# Design review: an antibody Fv against a bacterial DUF4177 protein

The target is a bacterial DUF4177 domain-containing protein, and the sequence used may be one domain of it. The site centers on a helix rich in charged residues, flanked by strands and the C-terminal tail. Every structure and binding outcome here comes from computation, not measurement.

Target sequence: MENSMNLFEYEITQHSADSFREMVYFCSPEGTCRLESIPRPQIQVMEKLLNERGRKGWELLQVSFGKDGILVFWKRMIIEENE

Starting Fv: VH: EVKLEESGGGLVQPGGSMKLSCAASGFTFSLVPMDWVRQSPEKGLEWVAEIRDKKNGYAIHYAESVKGRFTVSRDDSKSSVYLQMNSLRAEDTGIYYCSGNNLEYWGQGTLVTVSA VL: QVVLTQSPGIMSASPGEKVTITCSASSSVFFMYWFQQKPGTSPKLWIYSTSKLASGVPARFRGSGSGTSYSLTISRMEAEDAATYYCQQASSYSYTFGGGTKLEIK

Structure prediction before any mutation:
């Protein structure tokens, strides 16, 4: 019988806009190097985030976009522990 | 309380084989992925193998250092996970921990010594 | 795979002293995990998802960081905090751990 409830816990994680950029050195032919911020591939970054959390058992519920970055809403099944 | 208890460790010669067992209690075993992690003074903590829960198709992954030599398995009816270790090498020496729920549960460990 | 480098390898702290242990990743990860281990015992999950304390962990512990730079901080050292602390990442199928930081009480 399927009467045991599936209970869930929830987490919200915040990821700043900087999570989607990286700092790299660009060096000129003259030998001068500058540290620059460049965009990362957005789909690959999101997939990495989702798979990293999924490895720990979290399911994606929703992504909320805001001016400070993103909020990601997750759930995970609670594993009942007995004595 | 969650309890994981490893057994089967001991002394073995290089090239030999050994099977570790881990008995679990205090949670619904079939819902929980299980891992083996080993520890040695030289390499510290090193993840060895993972076997996922039934809902995730019992998917298996190995560390490159053990792939082809080690086999992880589980028996949900006995709430147990196993590690078959073949072609053992000196660098496989260490304490082997059974771990569950994505490294949240840990047993006490069992010592494996591979020495001539 | 992602290599985790912990610093320092060994340190001592007096009771009440602030302690900071760092973990540097060879490539960016989204989350860091920390384990505490005392001699003769197995590791215990101590901090998960970078900043969340595992059950029973004293509030004096704090996890922080992002990208390639993460830290575990104890606001005021207690004798019971003497242990080895390991960072751990899960951004690939191969979990990797840092080399550990042995924290001793003076």
């Amino acid at each position: 019988m399927e009467n045991s409830m599936n209970l869930f816990e929830y987490e919200i994680t915040q990821h700043s806009a900087d999570s989607f950029r990286e700092m790299v050195y660009f060096c000129s032919p003259e030998g001068t190097c500058r540290l620059e911020s460049i965009p990362r591939p957005q789909i690959q970054v999101m997939e990495k985030l989702l798979n990293e959390r999924g490895r720990k058992g979290w399911e994606l519920l929703q992504v909320s976009f805001g001016k400070d970055g993103i909020l990601v809403f997750w759930k995970r099944m609670i594993i009942e522990e007995n004595e | 309380e969650v309890k994981l208890e490893e057994s089967g460790g001991g002394l073995v010669q290089p090239g030999g084989s050994m099977k570790l067992s881990c008995a679990a209690s205090g949670f619904t075993f079939s819902l929980v992925p299980m891992d083996w992690v080993r520890q040695s003074p030289e390499k510290g903590l090193e993840w060895v193998a993972e076997i996922r829960d039934k809902k995730n198709g019992y998917a298996i992954h190995y560390a490159e250092s053990v792939k082809g030599r080690f086999t992880v398995s589980r028996d949900d009816s006995k709430s147990s996970v196993y590690l078959q270790m073949n072609s053992l090498r000196a660098e496989d020496t260490g304490i082997y921990y059974c771990s569950g729920n994505n490294l949240e549960y840990w047993g006490q460990g069992t010592l494996v010594t591979v020495s001539a | 795979q992602v290599v985790l480098t912990q610093s320092p390898g060994i340190m001592s702290a007096s009771p009440g002293e602030k302690v900071t242990i760092t973990c540097s990743a060879s490539s960016s990860v989204f989350f860091m995990y920390w384990f505490q281990q005392k001699p003769g015992t197995s590791p215990k999950l101590w901090i998960y998802s970078t900043s969340k304390l595992a059950s029973g962990v004293p509030a004096r512990f704090r996890g922080s960081g992002s990208g390639t730079s993460y830290s575990l901080t104890i606001s005021r050292m207690e004798a019971e905090d003497a242990a080895t602390y390991y960072c751990q990442q899960a951004s690939s199928y191969s979990y990797t751990f840092g080399g550990g930081t042995k924290l001793e009480i003076k």

Binder residues carry H: for the heavy chain or L: for the light, and target residues have no prefix. Numbering runs sequentially along each chain. Each candidate is compared with the parent, the best design so far.

## The helix and its flanks

The first candidate changes H:glutamate 50 to proline and L:tyrosine 33 to phenylalanine. H:Glu50 forms a salt bridge with Arg55, and L:Tyr33 lies against Lys56. The calculation strongly disfavors the pair and finds no reliable pose. Proline removes a charge and may distort its strand, while phenylalanine removes a hydroxyl, so either could be responsible.

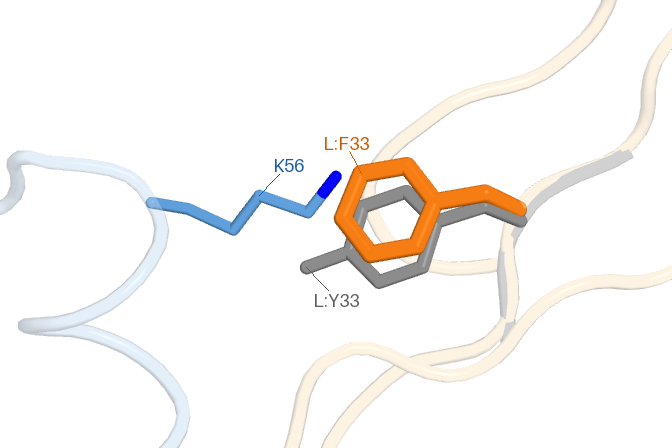
L:tyrosine 33 to phenylalanine is overlaid on the parent's pose near Lys56, with the old side chain gray, the new one orange and the target blue. Each close-up shows one of several predicted models, with close polar atoms joined by dashes; the text counts only contacts that most of the models share.

Next come H:glycine 26 to asparagine and L:tyrosine 48 to arginine. The glycine shares a backbone hydrogen bond with Asn82, and the tyrosine grazes Glu11. The mutations are predicted to be harmless but bring no gain, and the parent stays. H:Asn26 bonds to the Glu81 backbone instead, and neighboring tail contacts shift. L:Arg48 pairs with Glu11, a benefit that nearby Arg53 and Arg76 may cancel by repulsion.

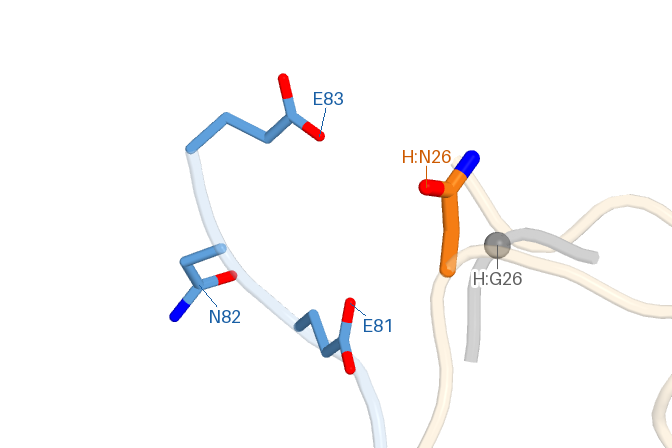
H:glycine 26 to asparagine is shown with Glu81, Asn82 and Glu83.

The third candidate takes H:asparagine 102 to phenylalanine and L:lysine 52 to arginine. The asparagine touches and hydrogen-bonds to Lys56, and the lysine forms a salt bridge with Glu11. This candidate outperforms the parent in silico and replaces it. H:Phe102 keeps its backbone bond to Lys56 and spreads over Arg55, Lys56 and Gly57, where a flat ring plausibly covers the end of the helix well. L:Arg52 retains the salt bridge and adds a hydrogen bond to the Ile12 backbone, so both mutations may contribute.

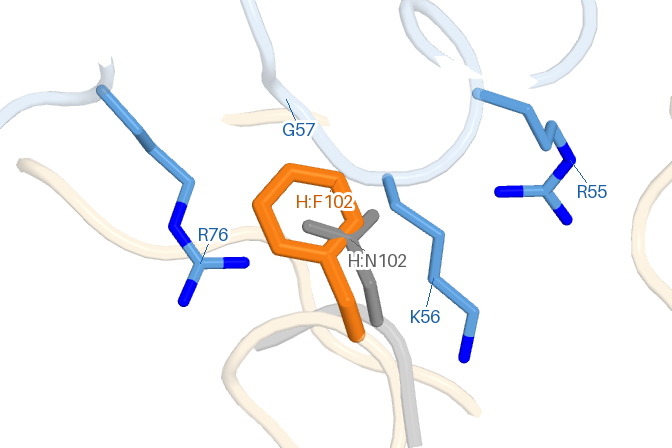
H:asparagine 102 to phenylalanine is shown with Arg55, Lys56, Gly57 and Arg76.

L:tyrosine 33 to arginine and L:serine 91 to alanine alter residues resting on Lys56 and Glu52, respectively. Together they are predicted to be very harmful, leaving no dependable pose to inspect. A positive charge beside Lys56 is one possible cause.

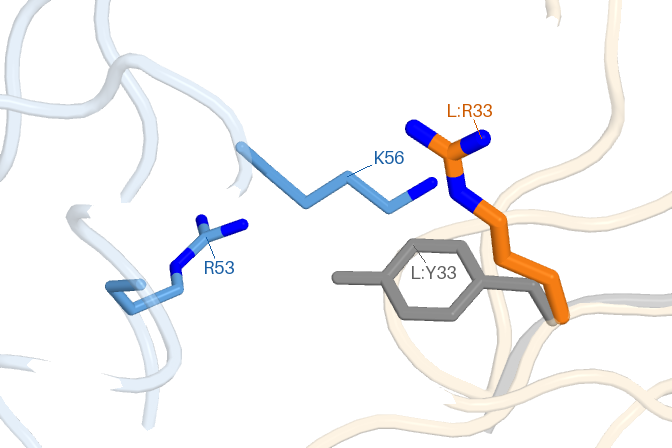
L:tyrosine 33 to arginine is overlaid on the parent's pose near Arg53 and Lys56.

## The CDR3 loops and their neighbors

The fifth candidate combines H:phenylalanine 102 to glutamine with L:serine 91 to threonine, replacing the ring over the helix end and a small residue against Glu52. It underperforms badly in silico. H:Gln102 holds Lys56 but no longer covers Arg55 or Gly57, L:Thr91 hardly reaches Glu52, and L:Tyr93 loses its backbone bond to Arg55. Looser packing along the helix is the likely explanation.

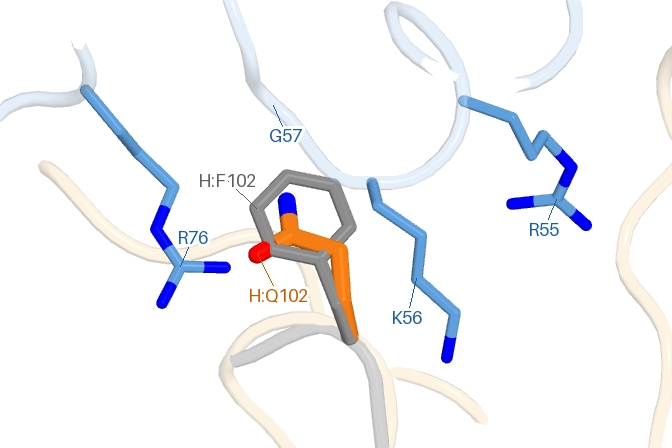
H:phenylalanine 102 to glutamine is shown with Arg55, Lys56, Gly57 and Arg76.

Four mutations arrive together: H:phenylalanine 102 to alanine, L:arginine 52 to lysine, L:serine 92 to alanine and L:tyrosine 95 to valine. H:Phe102 and L:Tyr95 both lie against Arg55 and Lys56, the tyrosine also hydrogen-bonding to Arg55. L:Arg52 holds Glu11 and Ile12, and L:Ser92 brushes Arg55. The set is heavily disfavored by the calculation. H:Ala102 contacts only Lys56, L:Val95 scarcely meets Arg55, and L:Lys52 touches Glu11 without a salt bridge. A backbone bond from L:Ala92 to Arg55 apparently cannot offset these losses.

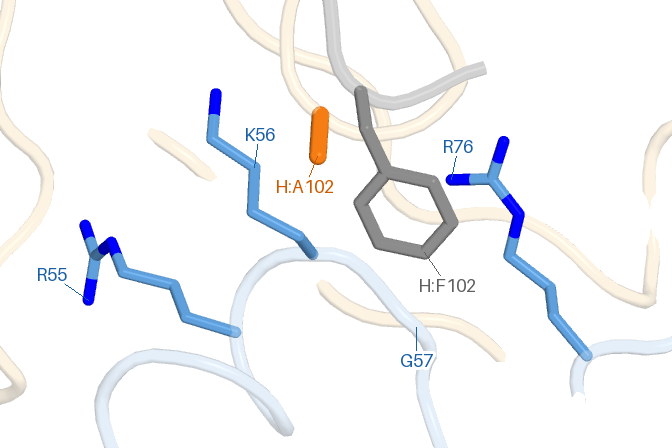
H:phenylalanine 102 to alanine is shown with Arg55, Lys56, Gly57 and Arg76.

H:phenylalanine 27 to lysine is paired with H:glutamate 104 to tyrosine. The phenylalanine rests on Ile79, while the glutamate has no persistent target contact in this parent. The pair is predicted to be very harmful, and the complex cannot be modelled with confidence. Lysine may suit the nonpolar Ile79 poorly or unsettle CDR-H1, but no contacts are available to confirm this.

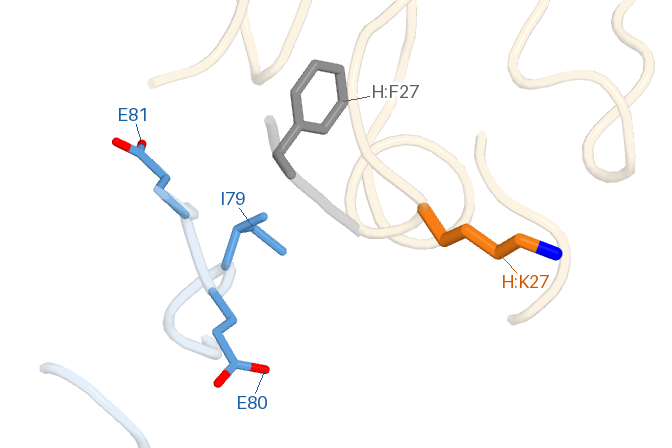
H:phenylalanine 27 to lysine is overlaid on the parent's pose near Ile79, Glu80 and Glu81.

The eighth candidate carries H:threonine 28 to isoleucine and H:phenylalanine 102 to isoleucine. The threonine skims Ile79 and Glu80, and the ring spans Arg55 to Gly57. The calculation disfavors the result. H:Ile28 gains packing and a backbone bond with Ile79, but H:Ile102 reaches only Lys56, which loses its contacts with L:Gln88 and L:Ala90. Hydrophobicity alone seems insufficient at H:102.

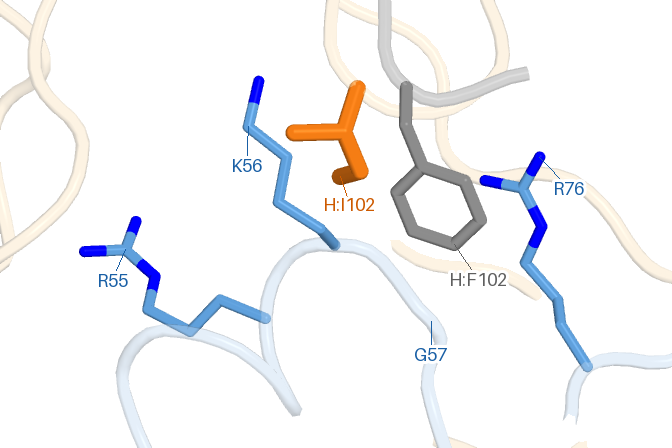
H:phenylalanine 102 to isoleucine is shown with Arg55, Lys56, Gly57 and Arg76.

## The heavy chain and the target's termini

H:leucine 31 to lysine comes with L:tyrosine 93 to glutamate. The leucine lightly touches Met77 and Ile79, and the tyrosine's backbone bonds to Arg55. The pair is predicted to be helpful and is carried forward. H:Lys31 hydrogen-bonds to Asn6, whereas L:Glu93 has no lasting target contact and some packing on Glu52 disappears. A long polar side chain may suit H:31, though the contacts do not fully explain the gain.

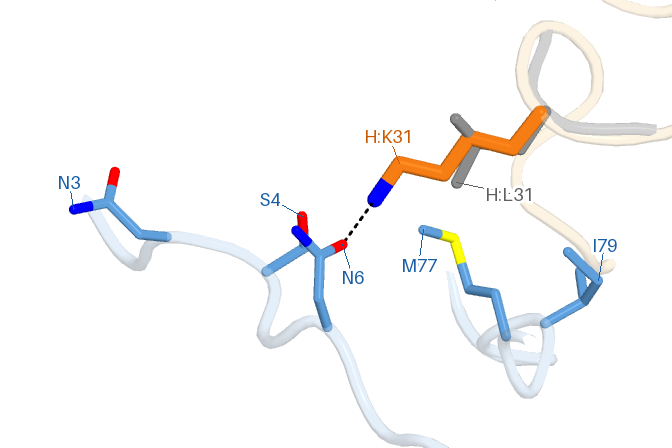
H:leucine 31 to lysine is shown with Asn3, Ser4, Asn6, Met77 and Ile79.

The tenth candidate changes H:glycine 26 to arginine, H:aspartate 35 to serine, H:asparagine 101 to histidine and H:tyrosine 105 to isoleucine. H:Gly26 and H:Asn101 only graze the tail, H:Asp35 makes no consistent contact, and H:Tyr105 touches and hydrogen-bonds to Glu81. Favored by the calculation, this becomes the parent. H:Arg26 forms a backbone bond with Asn82 and a salt bridge with Glu83. H:His101 lies against Ile78 and Ile79, H:Ile105 joins it on Ile79, and H:Ser35 remains unengaged. H:Lys31 also gains a salt bridge with Glu80. The set probably works by matching both the nonpolar and the acidic parts of the tail.

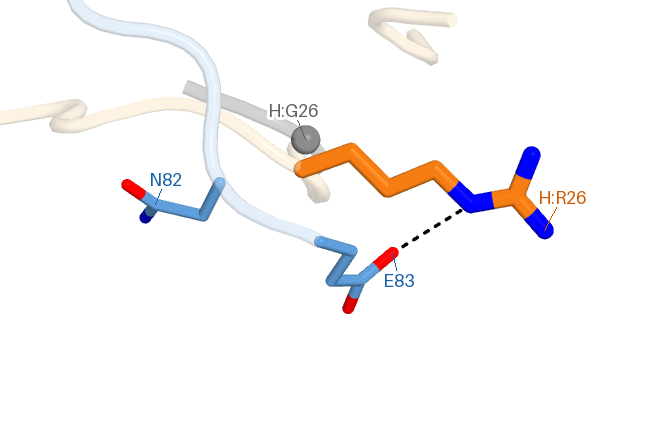
H:glycine 26 to arginine is shown with Asn82 and Glu83.

## The light-chain aromatics

H:glutamate 50 to glycine removes a salt-bridge partner of Arg55, while L:phenylalanine 31 to arginine replaces a ring lying across Thr13, His15, Leu49 and Arg53. In silico, this candidate underperforms. H:Gly50 makes no stable contact, and L:Arg31 gives up His15 and Leu49 while bringing positive charge close to Arg53. The lost salt bridge, thinner packing and repulsion could all contribute.

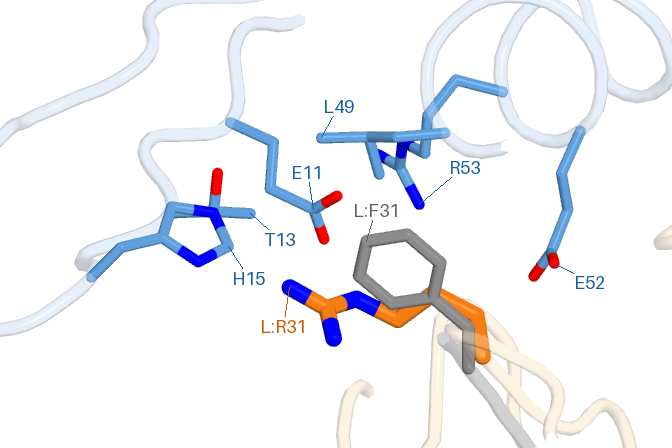
L:phenylalanine 31 to arginine is shown with Thr13, His15, Leu49, Glu52 and Arg53.

The twelfth candidate combines H:arginine 26 to glycine, H:phenylalanine 102 to alanine, L:arginine 52 to lysine and L:tyrosine 95 to valine. The arginines pair with Glu83 and Glu11, respectively, and both rings cover Arg55 and Lys56. The combination is predicted to be harmful. H:Gly26 keeps the Asn82 backbone bond and L:Lys52 the Glu11 salt bridge, but Glu83 and Ile12 are released. H:Ala102 meets only Lys56 and L:Val95 just brushes Arg55, again suggesting that the helix end needs broad side chains.

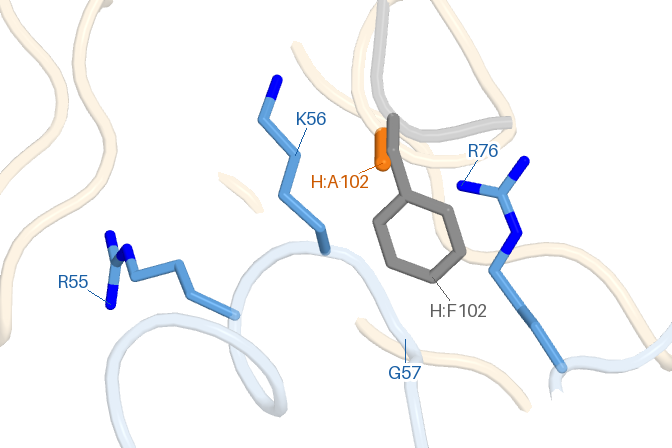
H:phenylalanine 102 to alanine appears beside Arg55, Lys56, Gly57 and Arg76.

Next are H:phenylalanine 102 to isoleucine, L:serine 28 to threonine, L:phenylalanine 30 to aspartate and L:serine 49 to aspartate. H:Phe102 covers the helix end, the L:Ser28 backbone bonds to Lys48, L:Phe30 lies on Lys48, Leu49 and Glu52, and L:Ser49 hydrogen-bonds to Glu11. The calculation strongly disfavors this set. L:Thr28 preserves its bond, but H:Ile102 again contacts only Lys56. L:Asp30 and L:Asp49 form salt bridges with Lys48 and Arg53, yet sit near Glu52 and Glu11. On a surface of such mixed charge, new attraction probably comes with repulsion.

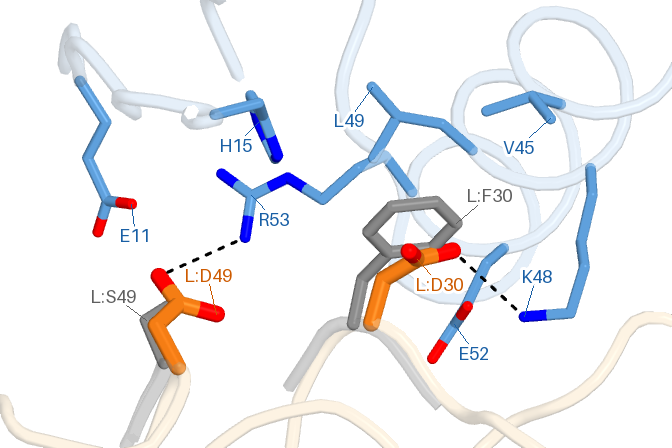
L:phenylalanine 30 to aspartate and L:serine 49 to aspartate are shown with Glu11, Lys48, Leu49, Glu52 and Arg53.

The fourteenth candidate takes H:phenylalanine 27 to leucine, H:glutamate 104 to glutamine, L:tyrosine 33 to phenylalanine and L:tyrosine 95 to arginine. In the parent, H:Phe27 touches Ile79, H:Glu104 pairs with Arg76, both tyrosines lie against Lys56, and L:Tyr95 also bonds to Arg55. It underperforms severely in silico and yields no trustworthy pose. Arginine beside two basic residues is one suspect. Every candidate that alters L:Tyr33 loses a reliable pose, although none changes it alone.

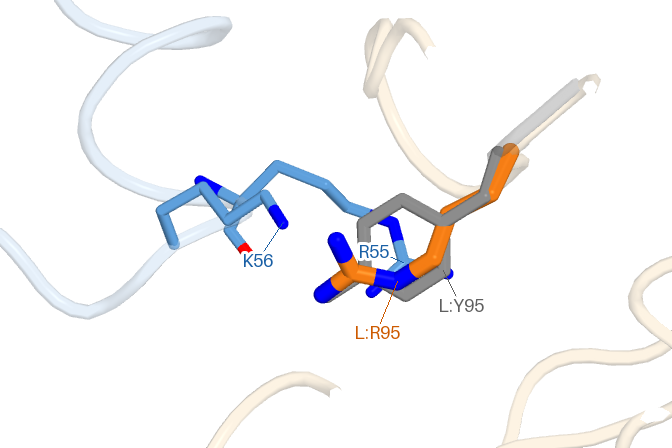
L:tyrosine 95 to arginine is overlaid on the parent's pose near Arg55 and Lys56.

## The two ends of the helix

H:serine 30 to lysine changes a residue with no regular target contact, and H:phenylalanine 102 to tryptophan enlarges the ring over Arg55 to Gly57. The calculation neither favors nor disfavors the pair, so the parent stands. H:Trp102 keeps that coverage and reaches Arg76, while H:Lys30 grazes Glu2 and the Glu83 salt bridge disappears. The helix end appears to accept a larger aromatic.

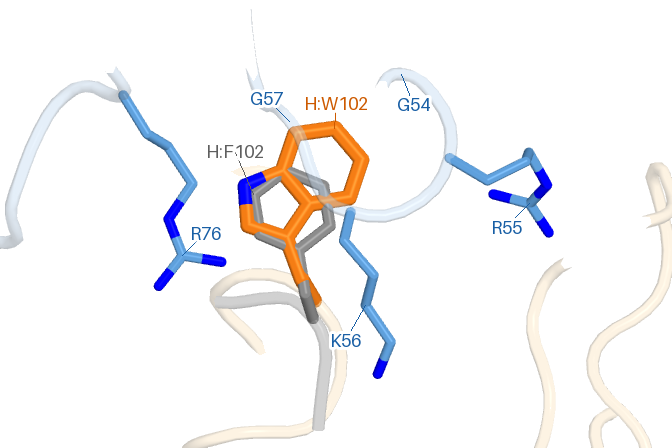
H:phenylalanine 102 to tryptophan is shown with Gly54, Arg55, Lys56, Gly57 and Arg76.

H:lysine 55 to glutamine and L:serine 28 to tyrosine replace a residue skimming Asn6 and one whose backbone bonds to Lys48. They are predicted to be harmless, with no advantage, and are not retained. H:Gln55 stays peripheral. L:Tyr28 keeps the backbone bond, lies against Arg40 and Lys48, and hydrogen-bonds to Ser19. Loss of the Glu83 salt bridge may offset these additions, or such edge contacts may simply matter little.

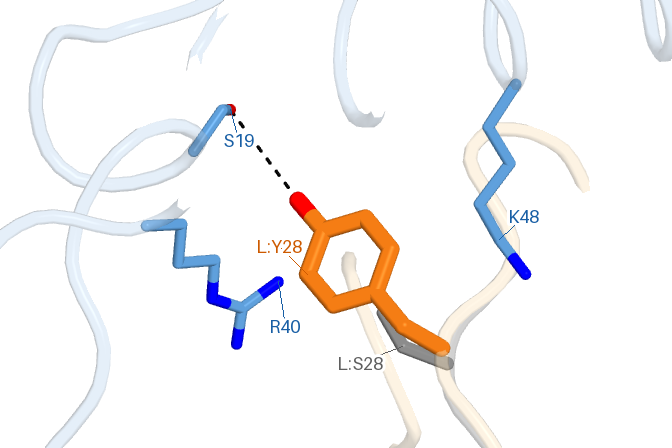
L:serine 28 to tyrosine is shown with Ser19, Arg40 and Lys48.

The seventeenth candidate carries H:phenylalanine 102 to leucine, H:isoleucine 105 to valine, L:phenylalanine 30 to leucine and L:serine 92 to lysine. Both rings rest on the helix, H:Ile105 touches Ile79, and L:Ser92 brushes Arg55. The set is disfavored by the calculation. L:Leu30 keeps the former ring's partners and L:Lys92 reaches Asn51, but H:Leu102 loses Arg55 and Gly57, and H:Val105 hardly meets Ile79. Reduced heavy-chain packing is a plausible cause.

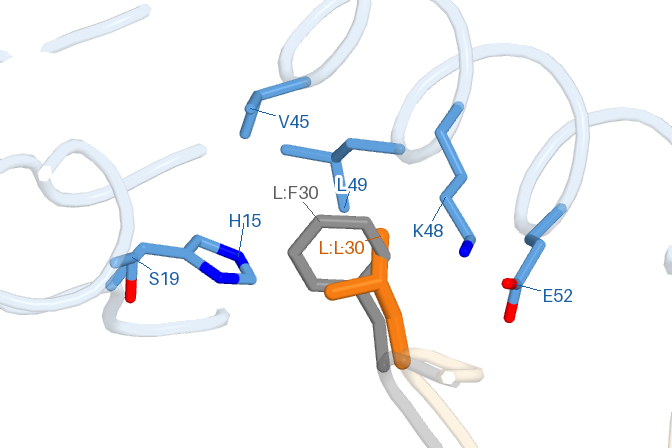
L:phenylalanine 30 to leucine is shown with Val45, Lys48, Leu49 and Glu52.

## The whole interface

The best design is the tenth candidate, which also inherits the mutations of the third and ninth. It far outperforms the starting Fv in silico, and its interface is modelled with confidence.

Final Fv: VH: EVKLEESGGGLVQPGGSMKLSCAASRFTFSKVPMSWVRQSPEKGLEWVAEIRDKKNGYAIHYAESVKGRFTVSRDDSKSSVYLQMNSLRAEDTGIYYCSGHFLEIWGQGTLVTVSA VL: QVVLTQSPGIMSASPGEKVTITCSASSSVFFMYWFQQKPGTSPKLWIYSTSRLASGVPARFRGSGSGTSYSLTISRMEAEDAATYYCQQASSESYTFGGGTKLEIK

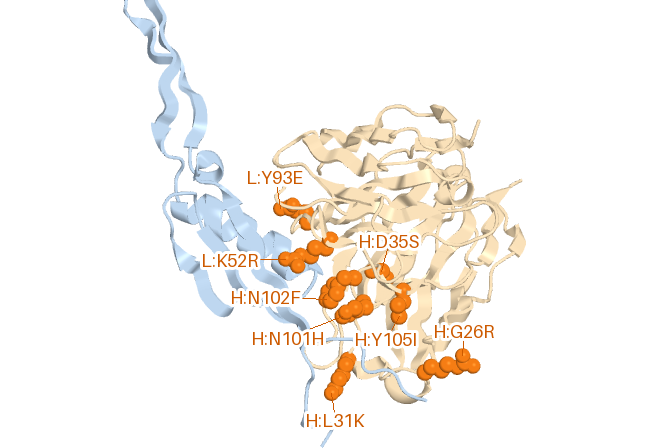
The final complex shows the target in pale blue and the binder in pale orange, with side chains that differ from the start as orange spheres.

The predictions favor a binder that surrounds Arg55 and Lys56 with an aromatic ring at H:102, tyrosines at L:33 and L:95, and glutamate at H:50. Along the helix and neighboring strand, they favor L:Phe30 and L:Phe31 over Leu49, with L:Arg52 reaching Glu11 and Ile12. At the tail, the preferred design packs H:Phe27, H:His101 and H:Ile105 around Ile79, pairs H:Glu104 with Arg76, and offers basic H:Lys31 and H:Arg26 to Glu80 and Glu83, though the Glu83 bridge is easily lost.

The calculation disfavors candidates that put a nonaromatic residue at H:102, alter L:Tyr33, shrink L:Tyr95 or exchange the packing rings for charged side chains. Because every candidate carries several mutations, these position-level preferences remain inferences.